Shaping a Minibinder Against a DUF2703 Protein

The target is a DUF2703 domain-containing protein from a candidate division KSB1 bacterium, possibly one domain of it: MHIEFLYFRGCPNHEAARKLLFEVLRENRIKTTLHNIRIDSRDEAVAKRFLGSPTIRINGRDIDPSAEHRADFGMQCRVYLAGGKYTGMPSKEMIRSALQKALADSAAPTANAPNMERFTSPICC

The starting binder is a 63-residue miniprotein: QRIITIRGQRFTEKELRLAYRYYRKMWKRARKKGFSADNPPPSREMLRELKRAVKRLDRERRQ

Backbone model:
Amino acid sequence: MHIEFLYFRGCPNHEAARKLLFEVLRENRIKTTLHNIRIDSRDEAVAKRFLGSPTIRINGRDIDPSAEHRADFGMQCRVYLAGGKYTGMPSKEMIRSALQKALADSAAPTANAPNMERFTSPICC
Amino acid sequence: QRIITIRGQRFTEKELRLAYRYYRKMWKRARKKGFSADNPPPSREMLRELKRAVKRLDRERRQ
């Protein structure tokens, strides 16, 4: 599992959002390296498809499903809908939903090794 | 019931109006305090699109 945390220096929300992310990872007993990516310029924001601070990606997908087709990259605050309110931070539930989707996708059967089936999966949420 | 999509985000009519108020509020605050790395505004392009969409809904409700 590959988790990216994108932010700009001085963002008032990035530390709180990182804390929420770690809490959700701990709840699910996930041990992974968090890839912290500081965005320092508009050119870097465009190159890294940065919609604003903070941004969280799990396996390359933004935790907010509504972000998939957006292209308004920039050095800017990110806006989330959480619990019927617009805020500058994702909710725990948005992170949980994105994480559970990523876990379900990695556990889904594909053309895979013959001895790894649903009842023998060693890691499942 | 009605879903409006702006820049890849899906909104009900209520969510659209709330989003417009939030973006507008944050832009007003950022302008008043001065733009800085510690309090940057949200997307300007999104604010513009939200404003257009809200104005269109308001015209429709007058019908």
């Amino acid at each position: 599992m590959h988790i990216e945390f994108l932010y700009f220096r001085g963002c008032p929300n990035h530390e709180a959002a990182r804390k929420l992310l770690f809490e959700v990872l701990r709840e699910n007993r996930i041990k992974t390296t968090l890839h912290n990516i500081r965005i320092d310029s508009r050119d870097e924001a465009v190159a890294k498809r940065f919609l604003g601070s903070p941004t969280i990606r799990i396996n390359g997908r933004d935790i907010d499903p509504s972000a998939e087709h957006r292209a308004d990259f920039g050095m800017q605050c990110r806006v989330y809908l959480a619990g019927g309110k617009y805020t500058g931070m994702p909710s725990k539930e948005m992170i949980r939903s994105a994480l559970q989707k990523a876990l379900a996708d990695s556990a889904a059967p594909t053309a895979n090794a013959p001895n790894m089936e649903r009842f023998t999966s060693p890691i499942c949420c | 019931q009605r879903i409006i999509t702006i820049r890849g985000q899906r909104f009900t009519e209520k969510e659209l109006r709330l989003a417009y108020r939030y973006y507008r509020k944050m832009w007003k605050r950022a302008r008043k305090k001065g733009f800085s790395a510690d309090n940057p505004p949200p997307s300007r392009e999104m604010l513009r699109e939200l404003k257009r969409a809200v104005k269109r809904l308001d015209r429709e409700r007058r019908q």

The site is mostly loops, with a little strand and helix. Target Val79, Leu81, Tyr86 and Thr87 meet the binder's first helix. Target Ser66, Arg70 and Asp72 offer polar partners, while Phe8, Gln76 and Cys77 lie against a binder loop. Every structure and binding outcome here is computed, not measured. Each mutant changes one binder residue in the baseline, the best design so far.

Would Gln9→Asn leave the binder holding the target any differently from the baseline? Yes, more strongly, by prediction. On the second strand, Gln9 hydrogen-bonds to and packs against target Ser66 and Arg70. Asn9 keeps Arg70 and trades Ser66 for a hydrogen bond to Asp72, so the shorter amide may suit this charged pair. Elsewhere, binder Met26 gains contact with target Val79 and Pro40 with Met75, while binder Pro40 and Pro41 lose Cys77. Asn9 joins the baseline.

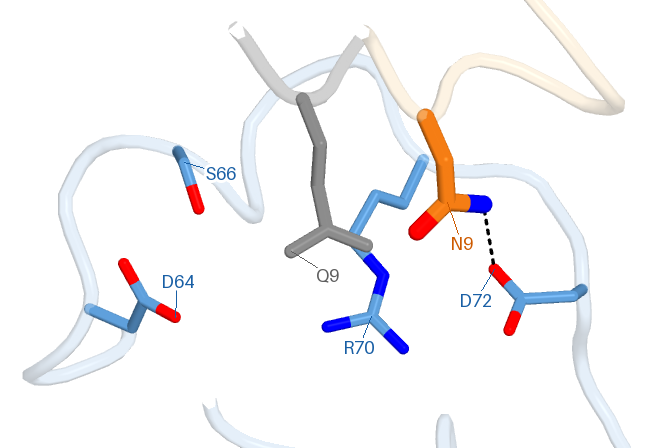
Gln9→Asn near target Ser66, Arg70 and Asp72, with the old side chain gray, the new one orange and target residues blue. Only one of the repeated predictions is pictured each time, with dashes for its possible hydrogen bonds; the description keeps to bonds found in a majority of the models.

Should Tyr23→Asn be avoided? Yes, predicted binding drops sharply. Tyr23, on the first helix, rests against target Val79, and with asparagine the binder finds no reliable placement. A small amide probably cannot replace what tyrosine supplies there. Tyr23 stays.

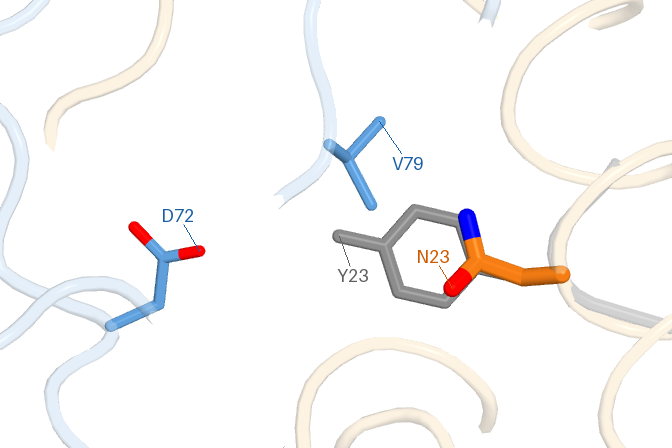
Tyr23→Asn, overlaid on the earlier design's pose, with target Asp72 and Val79.

In what direction, if any, would Tyr22→Glu move binding? Steeply downward, the prediction says. Tyr22, on the same helix, packs against target Val79, Tyr86 and Thr87 and hydrogen-bonds to the Gly88 backbone. The mutant has no convincing docked arrangement, plausibly because glutamate puts a charge where a broad ring fits. We keep Tyr22.

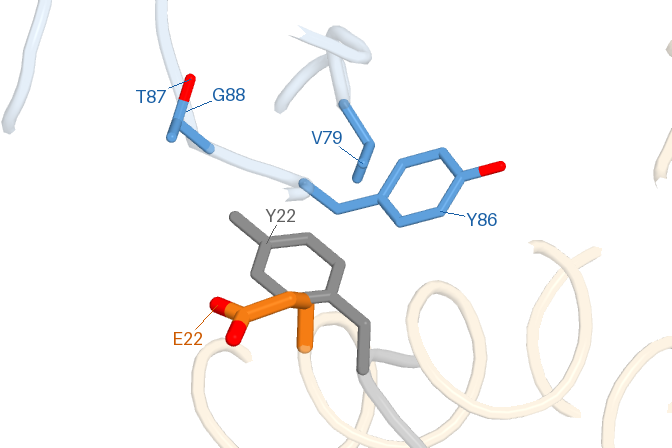
Tyr22→Glu with target Val79, Tyr86, Thr87 and Gly88.

Is the Met26→Tyr mutant better than the baseline, worse, or the same? Far worse, as modelled. Met26, farther along that helix, lies against target Val79. With tyrosine the complex becomes uncertain, perhaps because a rigid ring cannot fit where a flexible chain does. Met26 remains.

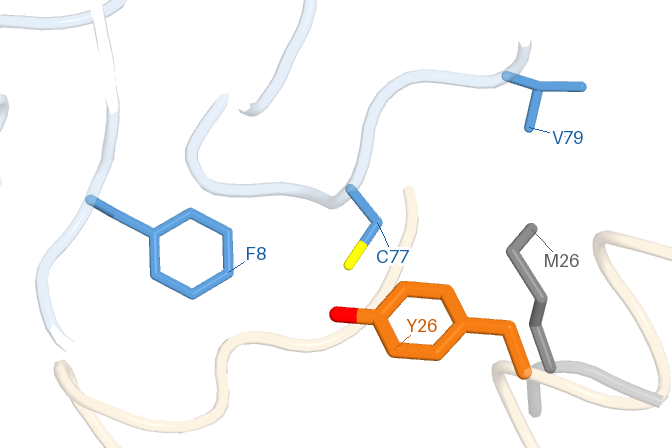
Met26→Tyr with target Phe8, Cys77 and Val79.

Would Ala19→Lys change how the binder holds the target? Yes, the predicted hold is weaker. Ala19, in the first helix, sits against target Tyr86. Lysine keeps that contact and reaches Val79, but brings its positive charge near target Arg70. Binder Phe11 also loses Tyr86, and Met26 loses Val79. Crowding and repulsion may both contribute, and alanine stays.

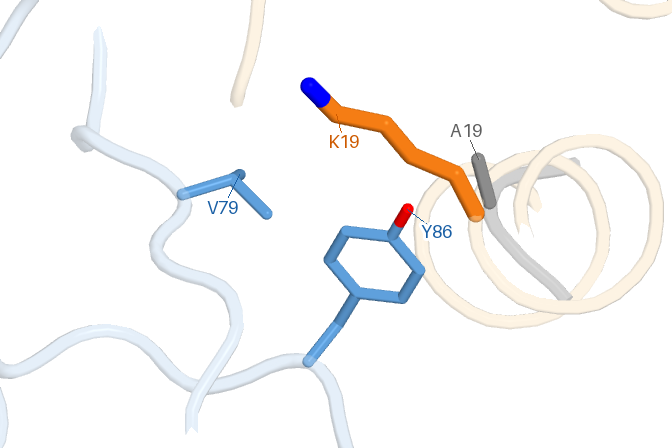
Ala19→Lys with target Val79 and Tyr86.

Should we steer clear of Asn9→Ile? Yes, computed binding falls a long way. Asn9 hydrogen-bonds to target Arg70 and Asp72, which an isoleucine side chain cannot do. That may be why no dependable complex emerges. Asn9 is retained.

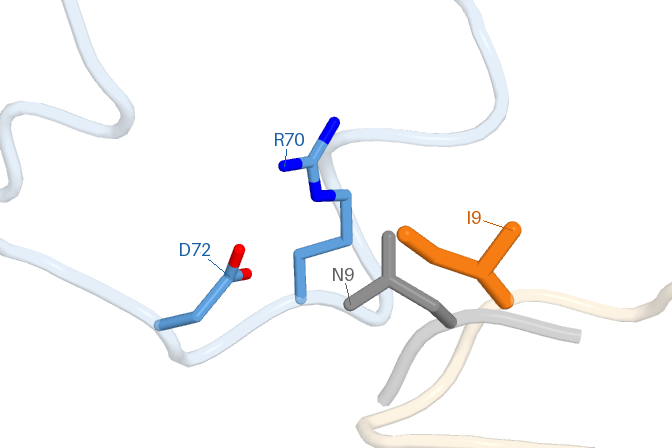
Asn9→Ile with target Arg70 and Asp72.

Which way, if either, would Asn9→Asp shift binding? Far downward in the prediction, with no trustworthy placement. Aspartate has nearly the shape of asparagine and might pair with target Arg70, but it cannot donate a hydrogen bond and could repel Asp72. The position seems to favor a neutral amide, so Asn9 stays.

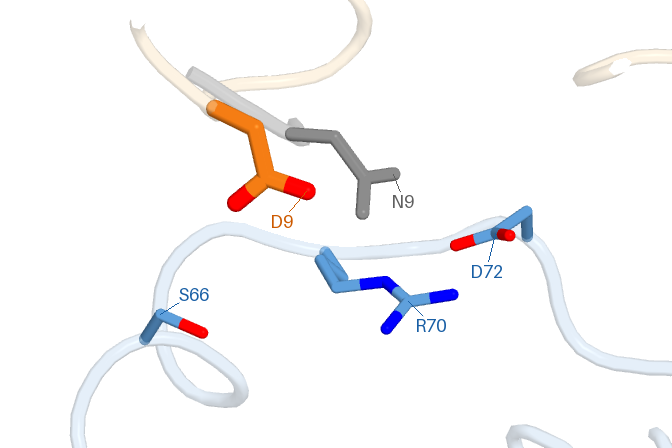
Asn9→Asp with target Ser66, Arg70 and Asp72.

Can you tell me whether Arg10→Lys is better, worse, or the same? It is predicted to be better. Neither side chain at this second-strand position touches the target consistently, and both are positive, so the contacts do not explain the gain. Lys10 enters the baseline.

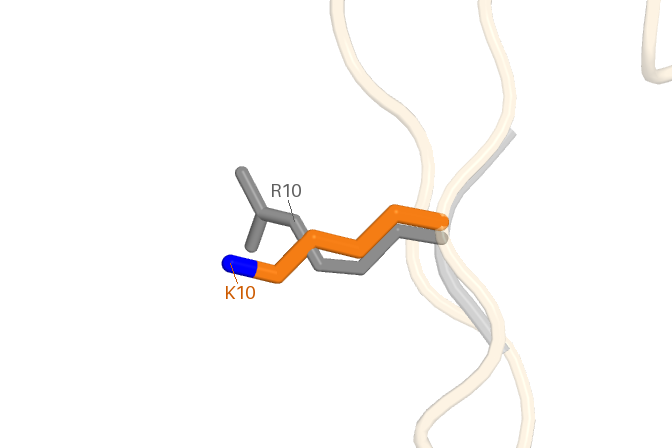
Arg10→Lys, with no target residue close enough to be drawn.

Would Pro40→Met make any difference to binding? Yes, it is expected to strengthen it. In the binder's loop, Pro40 packs against target Phe8, Met75 and Gln76, whereas Met40 here retains only Phe8. A flexible, greasy side chain may suit that aromatic ring, or the loop may benefit from a freer backbone, but the contacts alone do not account for it. Met40 is carried forward.

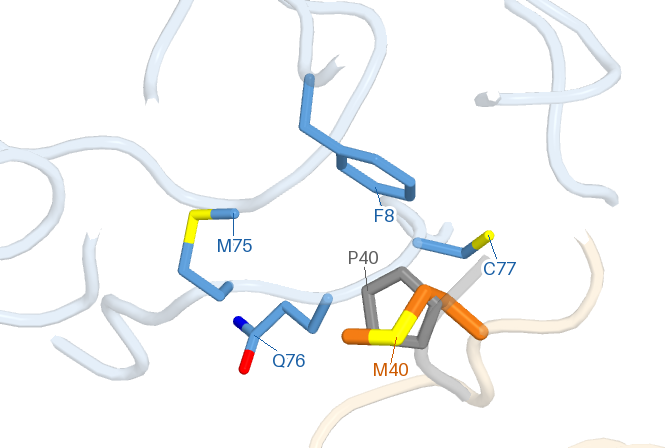
Pro40→Met with target Phe8, Met75, Gln76 and Cys77.

Is Glu15→Leu one to avoid? Yes, modelled binding drops heavily. Glu15, early in the first helix, packs against target Leu81 and makes a hydrogen bond involving backbone with Tyr86. Leucine might seem a natural neighbor for Leu81, yet the mutant cannot be placed with confidence. The lost polar group may matter, and Glu15 stays.

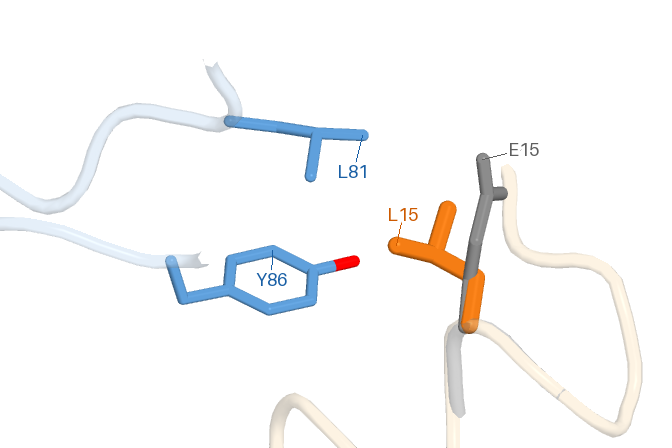
Glu15→Leu, overlaid on the earlier design's pose, with target Leu81 and Tyr86.

Where, if anywhere, would Ala19→Trp take binding? A long way down, by prediction. Alanine's methyl group lies against target Tyr86, and tryptophan leaves no credible docked structure. Since lysine also loses here, the likely lesson is that space is tight. We keep Ala19.

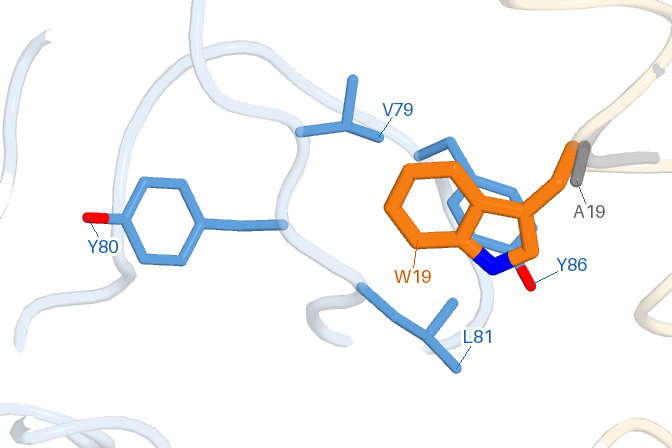
Ala19→Trp, overlaid on the earlier design's pose, with target Val79, Tyr80, Leu81 and Tyr86.

Does the Tyr22→His mutant come out better, worse, or the same? Much worse in the computation, with its position on the target unresolved. Histidine is aromatic, but smaller and more polar, so it probably cannot both cover target Val79, Tyr86 and Thr87 and reach the Gly88 backbone. Tyr22 remains.

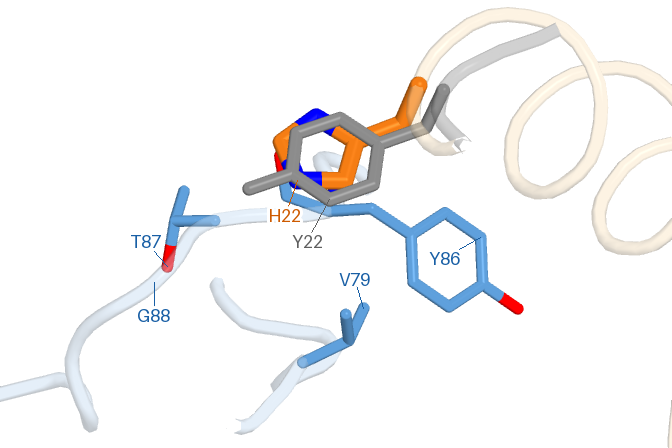
Tyr22→His with target Val79, Tyr86, Thr87 and Gly88.

Would Gly8→Ala alter the binder's grip? Yes, the predicted grip is far weaker. Gly8, in the loop just before the second strand, only grazes target His69 and Arg70, yet alanine yields no settled complex. Those contacts explain little, though the turn may need backbone angles that glycine adopts most easily. Gly8 stays.

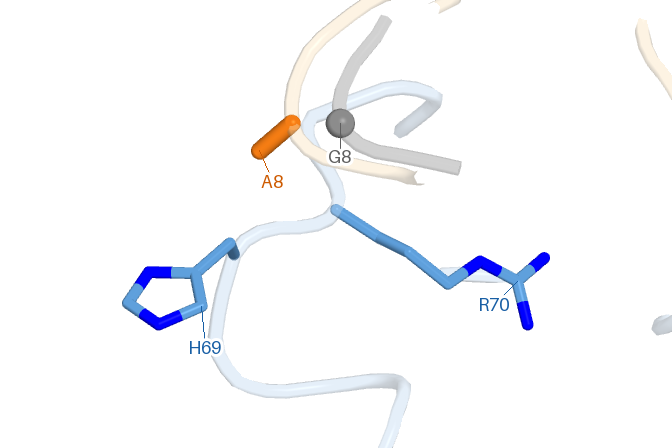
Gly8→Ala, overlaid on the earlier design's pose, with target His69 and Arg70.

Should Arg7→Gln be avoided? Yes, expected binding falls steeply. In that same loop, Arg7 packs against target Asp72 and shares a backbone-to-backbone hydrogen bond with Ala71. Glutamine could in principle keep that bond, yet no reliable pose appears, so length or positive charge beside Asp72 may be what counts. Arg7 is kept.

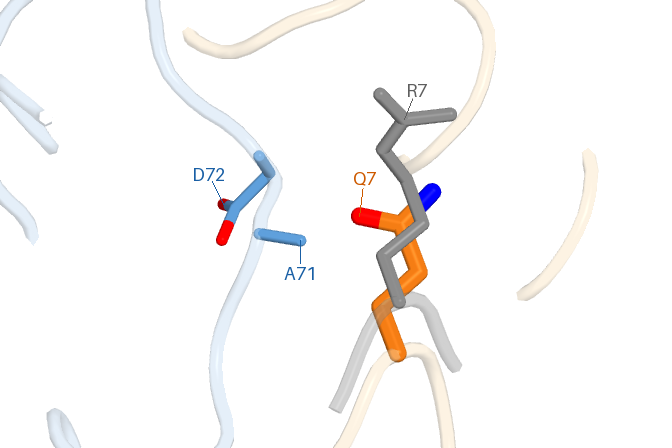
Arg7→Gln with target Ala71 and Asp72.

In what direction, if any, would Tyr23→Phe move binding? Sharply downward, as predicted. Phenylalanine still packs against target Val79, just as tyrosine does, so the contacts leave the loss unexplained. Together with the asparagine mutant, this suggests that both ring and hydroxyl matter. Tyr23 stays.

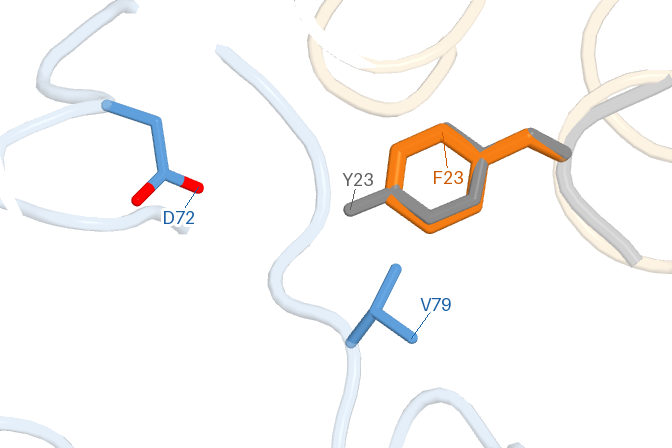
Tyr23→Phe with target Asp72 and Val79.

Is the Asp38→Ala mutant better than the baseline, worse, or the same? Better, according to the prediction. Both residues at this loop position merely brush target Gly10 and Pro12. Elsewhere, binder Ala37 gains contact with target Phe8, Met40 with Gln76, and Asn9 with Ser66. Meanwhile Asn9 loses its hydrogen bond to Arg70, and binder Arg7 leaves Ala71 and Asp72. Removing a charge may let the loop settle closer to this nonpolar patch. Ala38 is adopted.

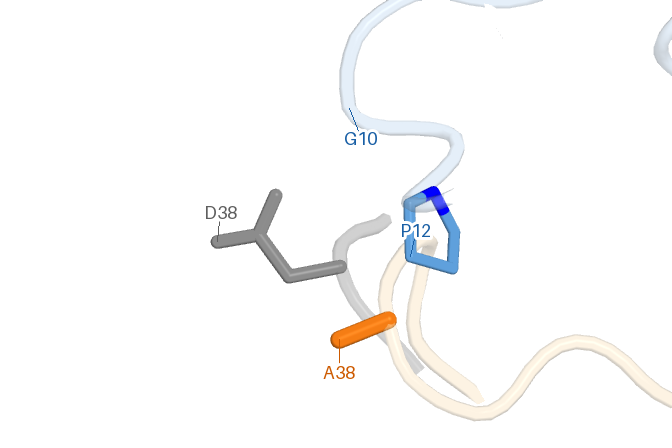
Asp38→Ala with target Gly10 and Pro12.

The best design overall carries Gln9→Asn, Arg10→Lys, Asp38→Ala and Pro40→Met. Its interface is modelled with confidence, and its predicted binding is far better than the start's: QRIITIRGNKFTEKELRLAYRYYRKMWKRARKKGFSAANMPPSREMLRELKRAVKRLDRERRQ

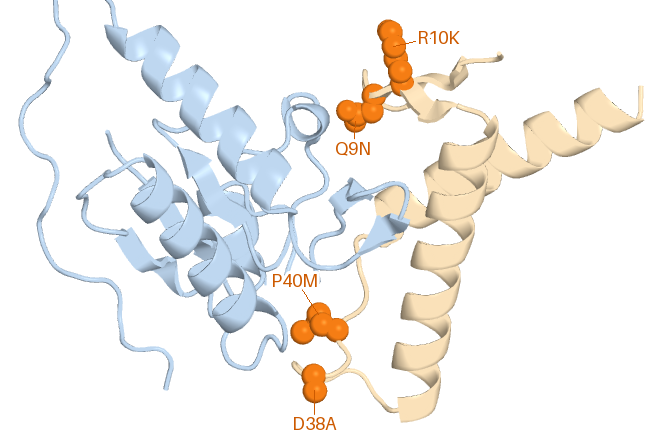
The final complex, with the target pale blue, the binder pale orange and side chains that differ from the start as orange spheres.

So what does this target want from a binder? The predictions favor a closely fitted helix over target Val79 and Tyr86, with binder tyrosines at 22 and 23, a small alanine at 19, and Glu15, Leu18 and Met26 retained. At the polar edge they favor a short, neutral amide at binder position 9, which ends up hydrogen-bonded to the target's Ser66 backbone. Beside it they prefer Arg7, Gly8 and Lys10, although none is a steady contact in the final complex.

In the binder's loop they favor alanine at 38 and methionine at 40, the latter lying against target Phe8, Met75, Gln76 and Cys77. Nearby, binder Pro41 pairs backbones with target Cys77, and Ser43 hydrogen-bonds to Asp72. They argue against bulk at binder position 19, a ring at 26, leucine at 15, an acidic or greasy residue at 9, and replacing either interface tyrosine, even with another aromatic.